Researcher: The target is the bacterial O-methyltransferase MdmC.

Target sequence: MGEMNTWSEVDGYFNSRLLPADPVLDTVLDANAGAGLPAIDVAPNQGKLLYLLAKMKGAANILEIGTLGGYSTIWLARALPEAGRLVSLEYEHKHVVVALDNLRLAGLADKTEIIEGPALESLAALEARGAAPFDFIFIDADKPNNPHYLKWALKLACPGAVIVADNVVRGGEVVQADSKDDRVQGIRQFIDLLAAEPRVEATALQTVGSKGYDGFVLGVISG

Starting minibinder sequence: RPLTRAEREELYRFWRENGIDDDDFRLLYEILDDPSIQHDLPNVSPELQRQVREKYDELRRRR

Here is the predicted structure of the unmutated complex.
Amino acid sequence: MGEMNTWSEVDGYFNSRLLPADPVLDTVLDANAGAGLPAIDVAPNQGKLLYLLAKMKGAANILEIGTLGGYSTIWLARALPEAGRLVSLEYEHKHVVVALDNLRLAGLADKTEIIEGPALESLAALEARGAAPFDFIFIDADKPNNPHYLKWALKLACPGAVIVADNVVRGGEVVQADSKDDRVQGIRQFIDLLAAEPRVEATALQTVGSKGYDGFVLGVISG
Amino acid sequence: RPLTRAEREELYRFWRENGIDDDDFRLLYEILDDPSIQHDLPNVSPELQRQVREKYDELRRRR
């Protein structure tokens, strides 16, 4: 537990040098707090990592599953070229209202769309309206459904699409086959599907920082 | 009075130091913010839920 102090100090050091002051994102985090949203946004350096991954990919059509207050959404949308688009899926009406205001504040309303509702229904609607293919997919929502989100990602992705899935370590419980936590089992099934999927090359990284112990999957979908 | 951003981060750190999952934190925080909301929290003991509520109330009383 004393490690979280060290992790926070090290994050603070790197962020002070590598993340320029960002009054828009500070205002967004204040707005999220003022609206009663919990402090579970990605850390600033994790948001920058998503941005850099999208930039390296040259992502132009991004799908995000799980918006919350839109903090990661802004990082991802900032990586888009002028004609690029981002669609973010969010279940909770309160989160959608907050995130829309934040995207407008960030000047990103014209590049972004938030679809309110159960993500599996929204994914089907996106397919039906011809919104695919996506070249970058960020999965950051209800973990029991991650296996279903992977299947949709494979269906909606273009060749070479990047996939990122957050929160895969579950405090280390992810290695416990007999866990009674449905979120752990969802992640385990998601990992098993990835391992068996010939279209995806993936790895997972553990992380520590100001938001504690976590980790993510990074993959590329070949076709 | 709502918690400031810094107070929310302090509550979150308290939560993570007690080994509670972020998804459970989101649900419990919604209950703290609006007591009419009900969620099942099968992975968080009633005692830990009470401790988080007490911490939340403590943070609110500082001002």

Modeller: All the structures and outcomes here are computed predictions, not measurements from an assay.

Researcher: What does E30P, in the binder's second helix, do?

Modeller: It is predicted to be harmless, with no gain either. Neither glutamate nor proline keeps a steady contact with the target, which may explain why even a residue that often strains helices is tolerated. The starting sequence remains the working design, against which each mutant is compared until one improves on it.

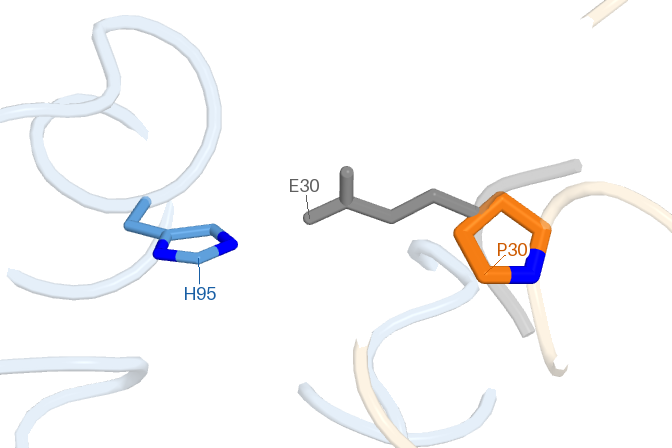
E30P near target H95, with the old side chain in gray, the new one in orange and the target in blue. In every panel, a dashed line is a polar contact in that particular model; the text follows the consensus of the predictions, so the two can differ.

Researcher: What about N43L, in a binder loop?

Modeller: The predicted chance of binding stays about the same. Leucine rests against target D181 just as asparagine does. Elsewhere, binder R5 gains a salt bridge to target D26, while binder D21 comes near the like-charged target D181, and these effects may offset each other. The working design keeps N43.

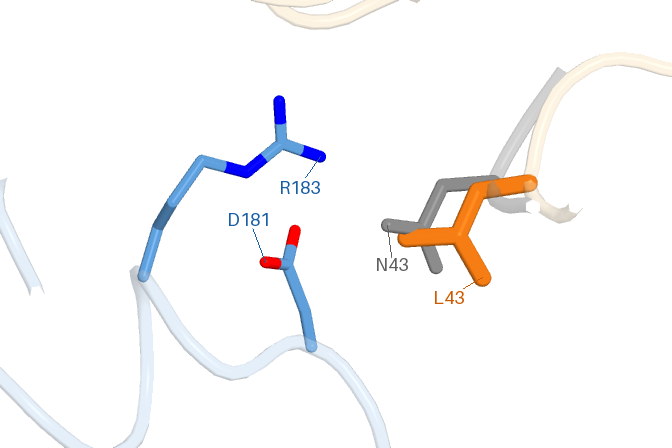
N43L beside target D181 and R183.

Researcher: And P2H, in the loop at the binder's N-terminus?

Modeller: This mutant is more likely to bind, by the model. Proline has no lasting contact, whereas histidine lies against target G34, A35 and G36, where a helix runs into a loop. Such small residues leave the backbone accessible, which probably suits a flat, polar ring. Contacts also shift nearby, including a new salt bridge from binder R5 to target D26. P2H enters the working design.

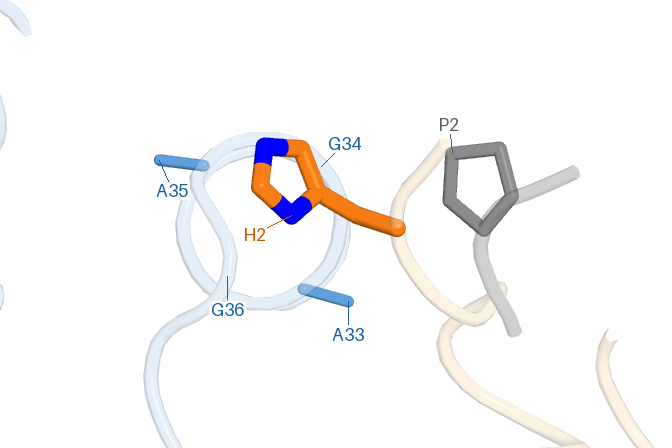
P2H with target A33, G34, A35 and G36.

Researcher: How does R8N, in the first helix, fare?

Modeller: It is predicted to be very helpful, and it is carried forward. Arginine spreads across target N32, A33 and L37 through A39, hydrogen bonds to the backbone of L29 and L37, and forms a salt bridge with D41. Asparagine keeps just the bond to target L37 and the packing against P38 and A39. Meanwhile, binder H2 gains a hydrogen bond to the backbone of target G36, and binder R13 gains one to target S8, although binder E9 loses its salt bridge to target K211. A compact amide may let the surrounding interface settle better.

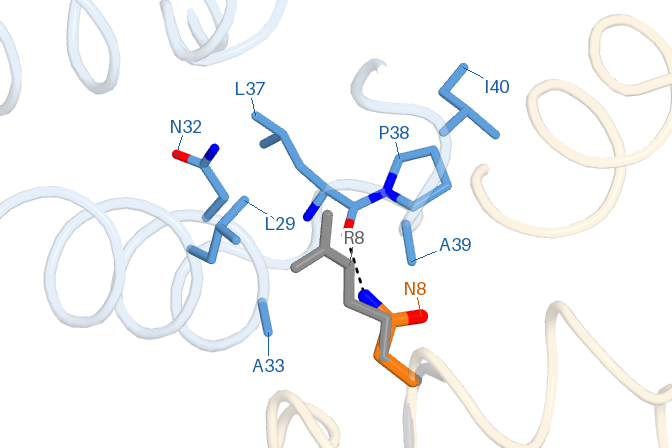
R8N among target L29, N32, A33 and L37 through I40.

Researcher: What happens with N8F together with D24W, in the second helix?

Modeller: The pair is predicted to be very harmful and is dropped. The model cannot place this mutant on the target reliably, so its new contacts are unknown. Phenylalanine cannot reproduce the side-chain hydrogen bonding of asparagine at target L37, and tryptophan cannot replace the salt bridge from binder D24 to target R183. Both also add bulk, and either or both could be responsible.

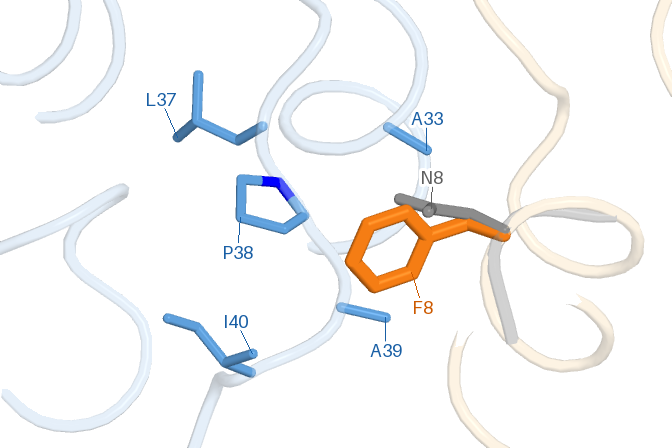
N8F laid onto the earlier design's pose, with target A33 and L37 through I40.

Researcher: And D21P, in the loop between those helices, combined with D24M?

Modeller: That mutant is far less likely to bind, by the model. Binder D21 forms salt bridges with target R170 and R183, and binder D24 with target R183. Proline only grazes R170, and methionine hardly reaches R183. Binder D23 picks up a bridge to target R183, but binder H2 loses its hydrogen bonds to the target backbone. The target's arginines appear to need acidic partners, though the two substitutions cannot be judged separately. Both aspartates stay.

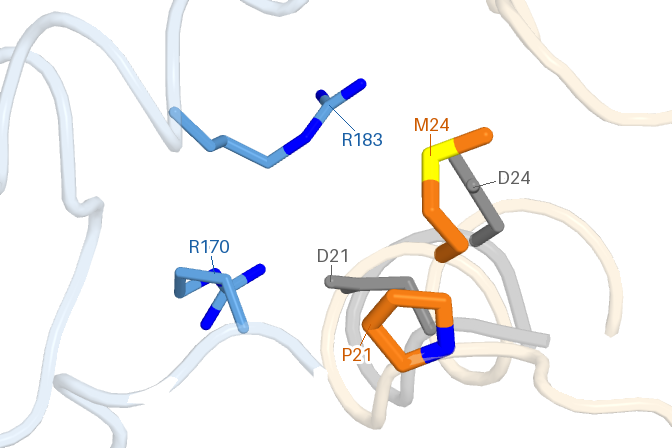
D21P and D24M facing target R170 and R183.

Researcher: What does R5V do in the first helix?

Modeller: It is predicted to be harmful, so R5 is retained. Valine still sits against target L29 and D30, but cannot make arginine's salt bridge to D26. The hydrogen bond from binder H2 to target G36 goes too, as does the contact of binder N8 with target A39. A long, positive side chain seems better matched to this acidic helix face.

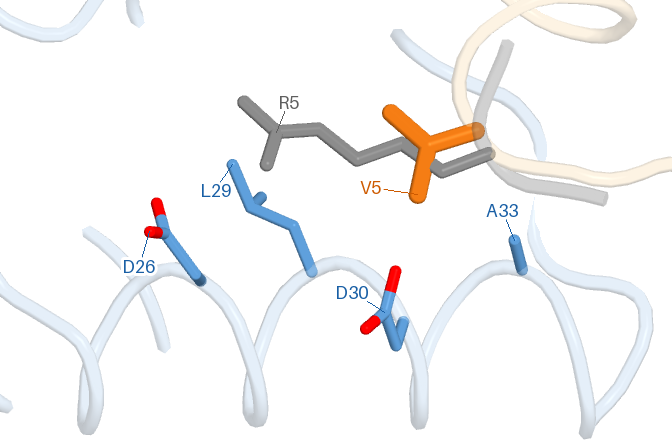
R5V against target D26, L29, D30 and A33.

Researcher: How about D33N, in the second helix?

Modeller: The prediction is neutral. Aspartate's salt bridge with target K94 gives way to a hydrogen bond from asparagine to the backbone of target G36, while binder H2 loses its bonds to target G34 and G36. The exchange appears roughly even, and the working design is unchanged.

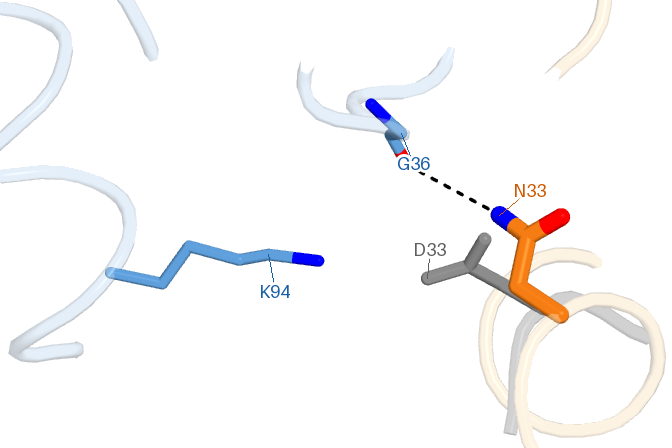
D33N with target G36 and K94.

Researcher: And D22V, near the start of that helix?

Modeller: This substitution is predicted to be harmless, but it is not adopted. Both side chains touch target I40. Valine removes a negative charge close to target D214, and binder R13 and E17 gain contact with target M4. Those changes look favorable, so the contacts do not explain the lack of benefit.

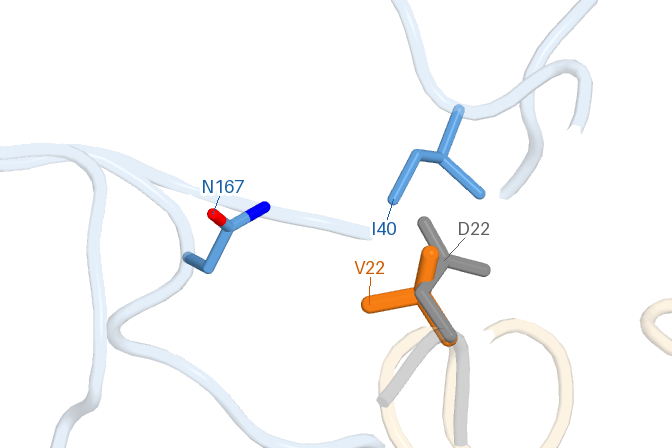
D22V near target I40 and N167.

Researcher: What comes of pairing R26F with D33Q, both in the second helix?

Modeller: Together they are predicted to be helpful, and both join the working design. Phenylalanine keeps arginine's contacts with target P38 and I40 and adds H95, a patch that plausibly suits an aromatic ring. Glutamine gives up the salt bridge to target K94, but lies against target G36 and hydrogen bonds to its backbone. Binder H2 loses its bonds to target G34 and G36. Neither substitution can take the credit alone.

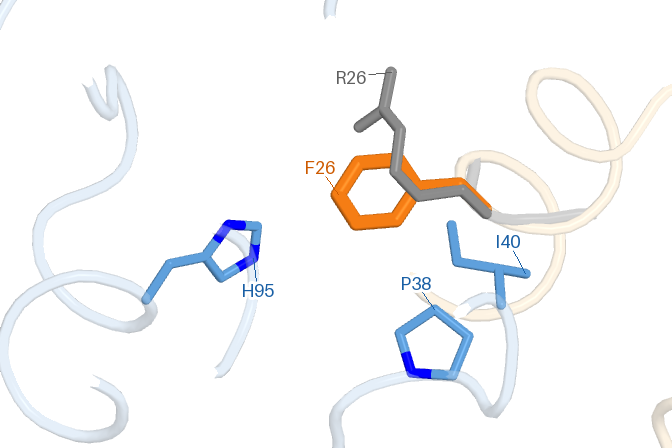
R26F with target P38, I40 and H95.

Researcher: Back in the first helix, what does N8M do?

Modeller: By the model, it makes the design less likely to bind. Methionine touches target P38 and A39, but lacks asparagine's contact with A33 and its hydrogen bond to the L37 backbone. Since arginine makes that bond and also does worse than asparagine, the position probably favors compactness as well as hydrogen bonding. N8 stays.

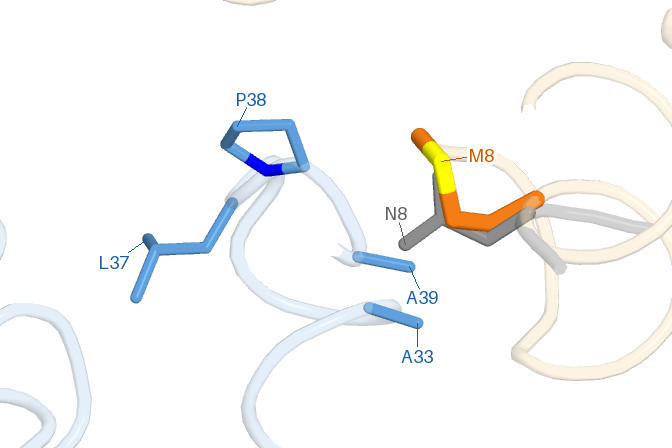
N8M beside target A33, L37, P38 and A39.

Researcher: What about Q33N?

Modeller: It is predicted to be harmful, so glutamine is kept. Asparagine preserves the hydrogen bond to target G36 but, being one methylene shorter, no longer nestles against that residue. This fits the earlier neutral result for D33N: the hydrogen bond alone seems to offer no advantage, and glutamine's extra reach may be what counts.

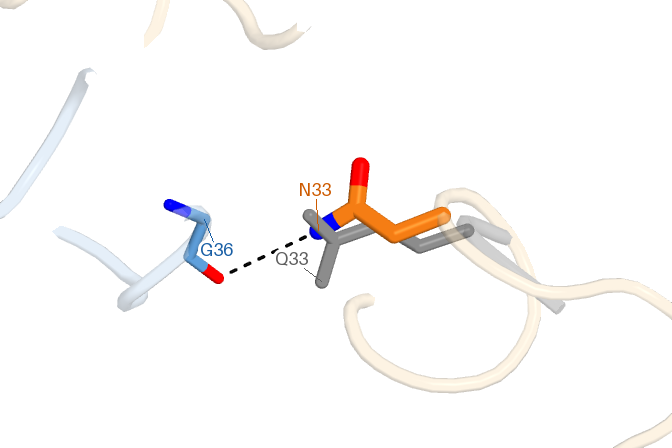
Q33N next to target G36.

Researcher: How does R16M, in the first helix, compare?

Modeller: The mutant is about as likely to bind as the working design, by the model. Arginine contacts target M4 and hydrogen bonds to the backbone of target K211 and Y213, whereas methionine simply leans on K211. The contacts do not show why losing those bonds costs so little. With no gain, R16 remains.

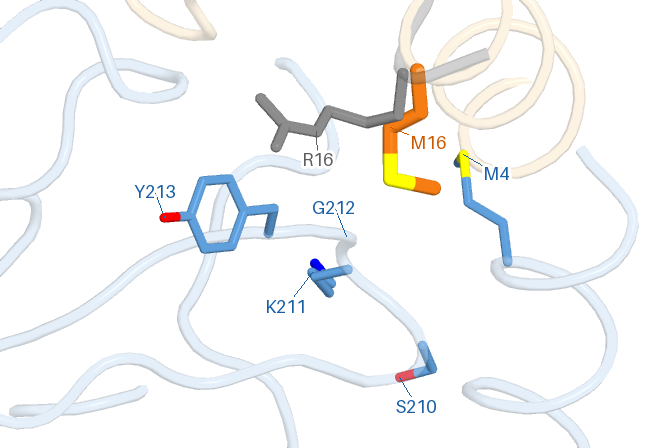
R16M with target M4 and S210 through Y213.

Researcher: And L3V, in the N-terminal loop?

Modeller: That substitution is predicted to be harmful and is left out. Leucine only brushes target A33 and G34, and valine brushes A33 alone. Binder N8 and Y29 even gain contacts, with target A39 and G36 respectively, so the interface offers no clear explanation.

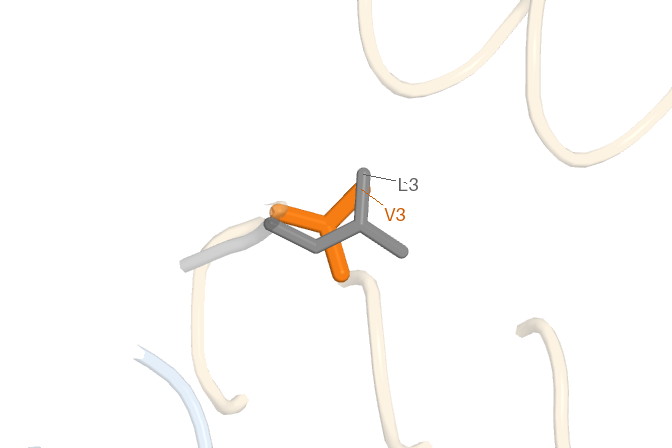
L3V, with no target residue close enough to be drawn.

Researcher: What happens with N8G in the first helix plus Y29T in the second?

Modeller: The model makes this mutant much less likely to bind. Glycine loses asparagine's hydrogen bond to target L37 and its packing against A33 and P38, leaving a faint touch on A39. Threonine keeps tyrosine's contact with target P38 but loses L37. Both strip contact from the same target loop, and glycine may also loosen the binder's helix. Their shares of the loss are unknown, and neither is kept.

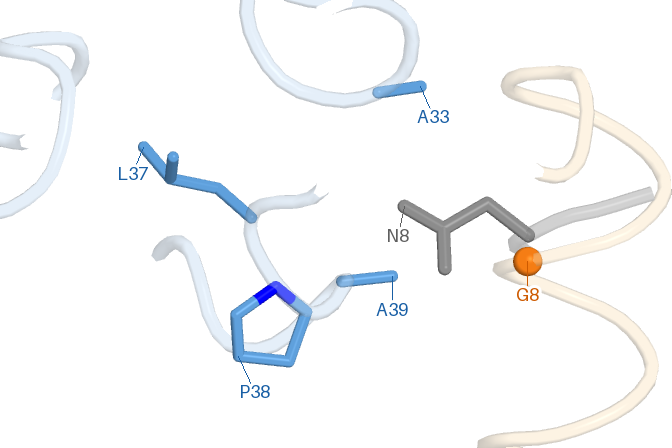
N8G with target A33, L37, P38 and A39.

Researcher: What does Y12F do in the first helix?

Modeller: It is predicted to be harmful, and Y12 is retained. Both rings lie against target A39, I40 and K211, while binder N8 trades its contact with target A33 for A39. The hydroxyl may help position the ring or suit a partly exposed site, but the contacts do not establish a reason.

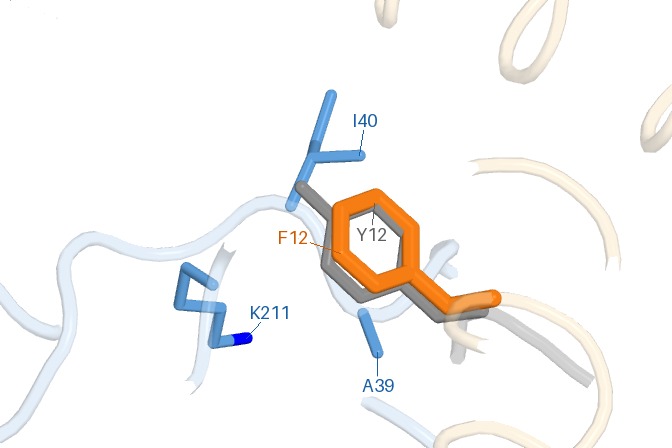
Y12F against target A39, I40 and K211.

Researcher: Which design comes out best overall?

Modeller: It is the working design carrying P2H, R8N, R26F and D33Q. By the model, it is far more likely to bind than the starting sequence, and its interface is predicted with confidence.

Final sequence: RHLTRAENEELYRFWRENGIDDDDFFLLYEILQDPSIQHDLPNVSPELQRQVREKYDELRRRR

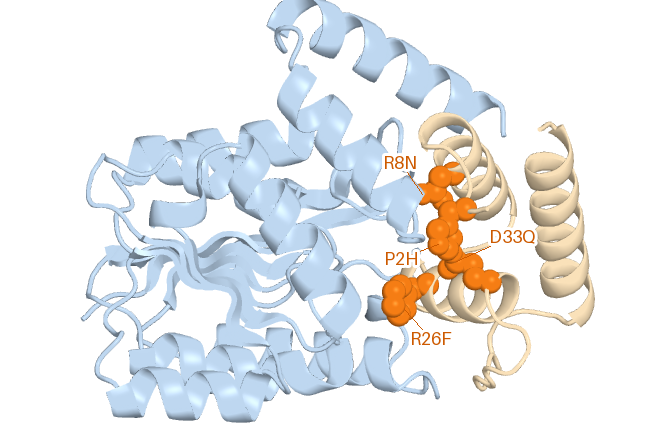
The whole final complex, with the target in pale blue, the binder in pale orange and the side chains that differ from the start as orange spheres.

Researcher: What does this target want from a binder?

Modeller: The predictions favor close coverage of the target loop from G36 to I40, with amides bonding to its backbone and rings lying along it. On the binder, that means histidine at position 2, a compact asparagine at 8, tyrosine at 12 and glutamine at 33. Binder F25, F26 and Y29 surround target P38, although their individual contributions are not isolated. Matching charges are favored around this patch: binder R5 meets target D26, and binder D21, D23 and D24 face target R170 and R183.

The predictions disfavor long side chains at binder position 8, valine at 3 or 5, removing the hydroxyl of Y12 and shortening Q33. The largest predicted losses come from paired substitutions that remove the binder's N8 amide, thin its acidic cluster, or both. Binder positions 16, 22, 30 and 43 each tolerate the one replacement tried, without a predicted gain.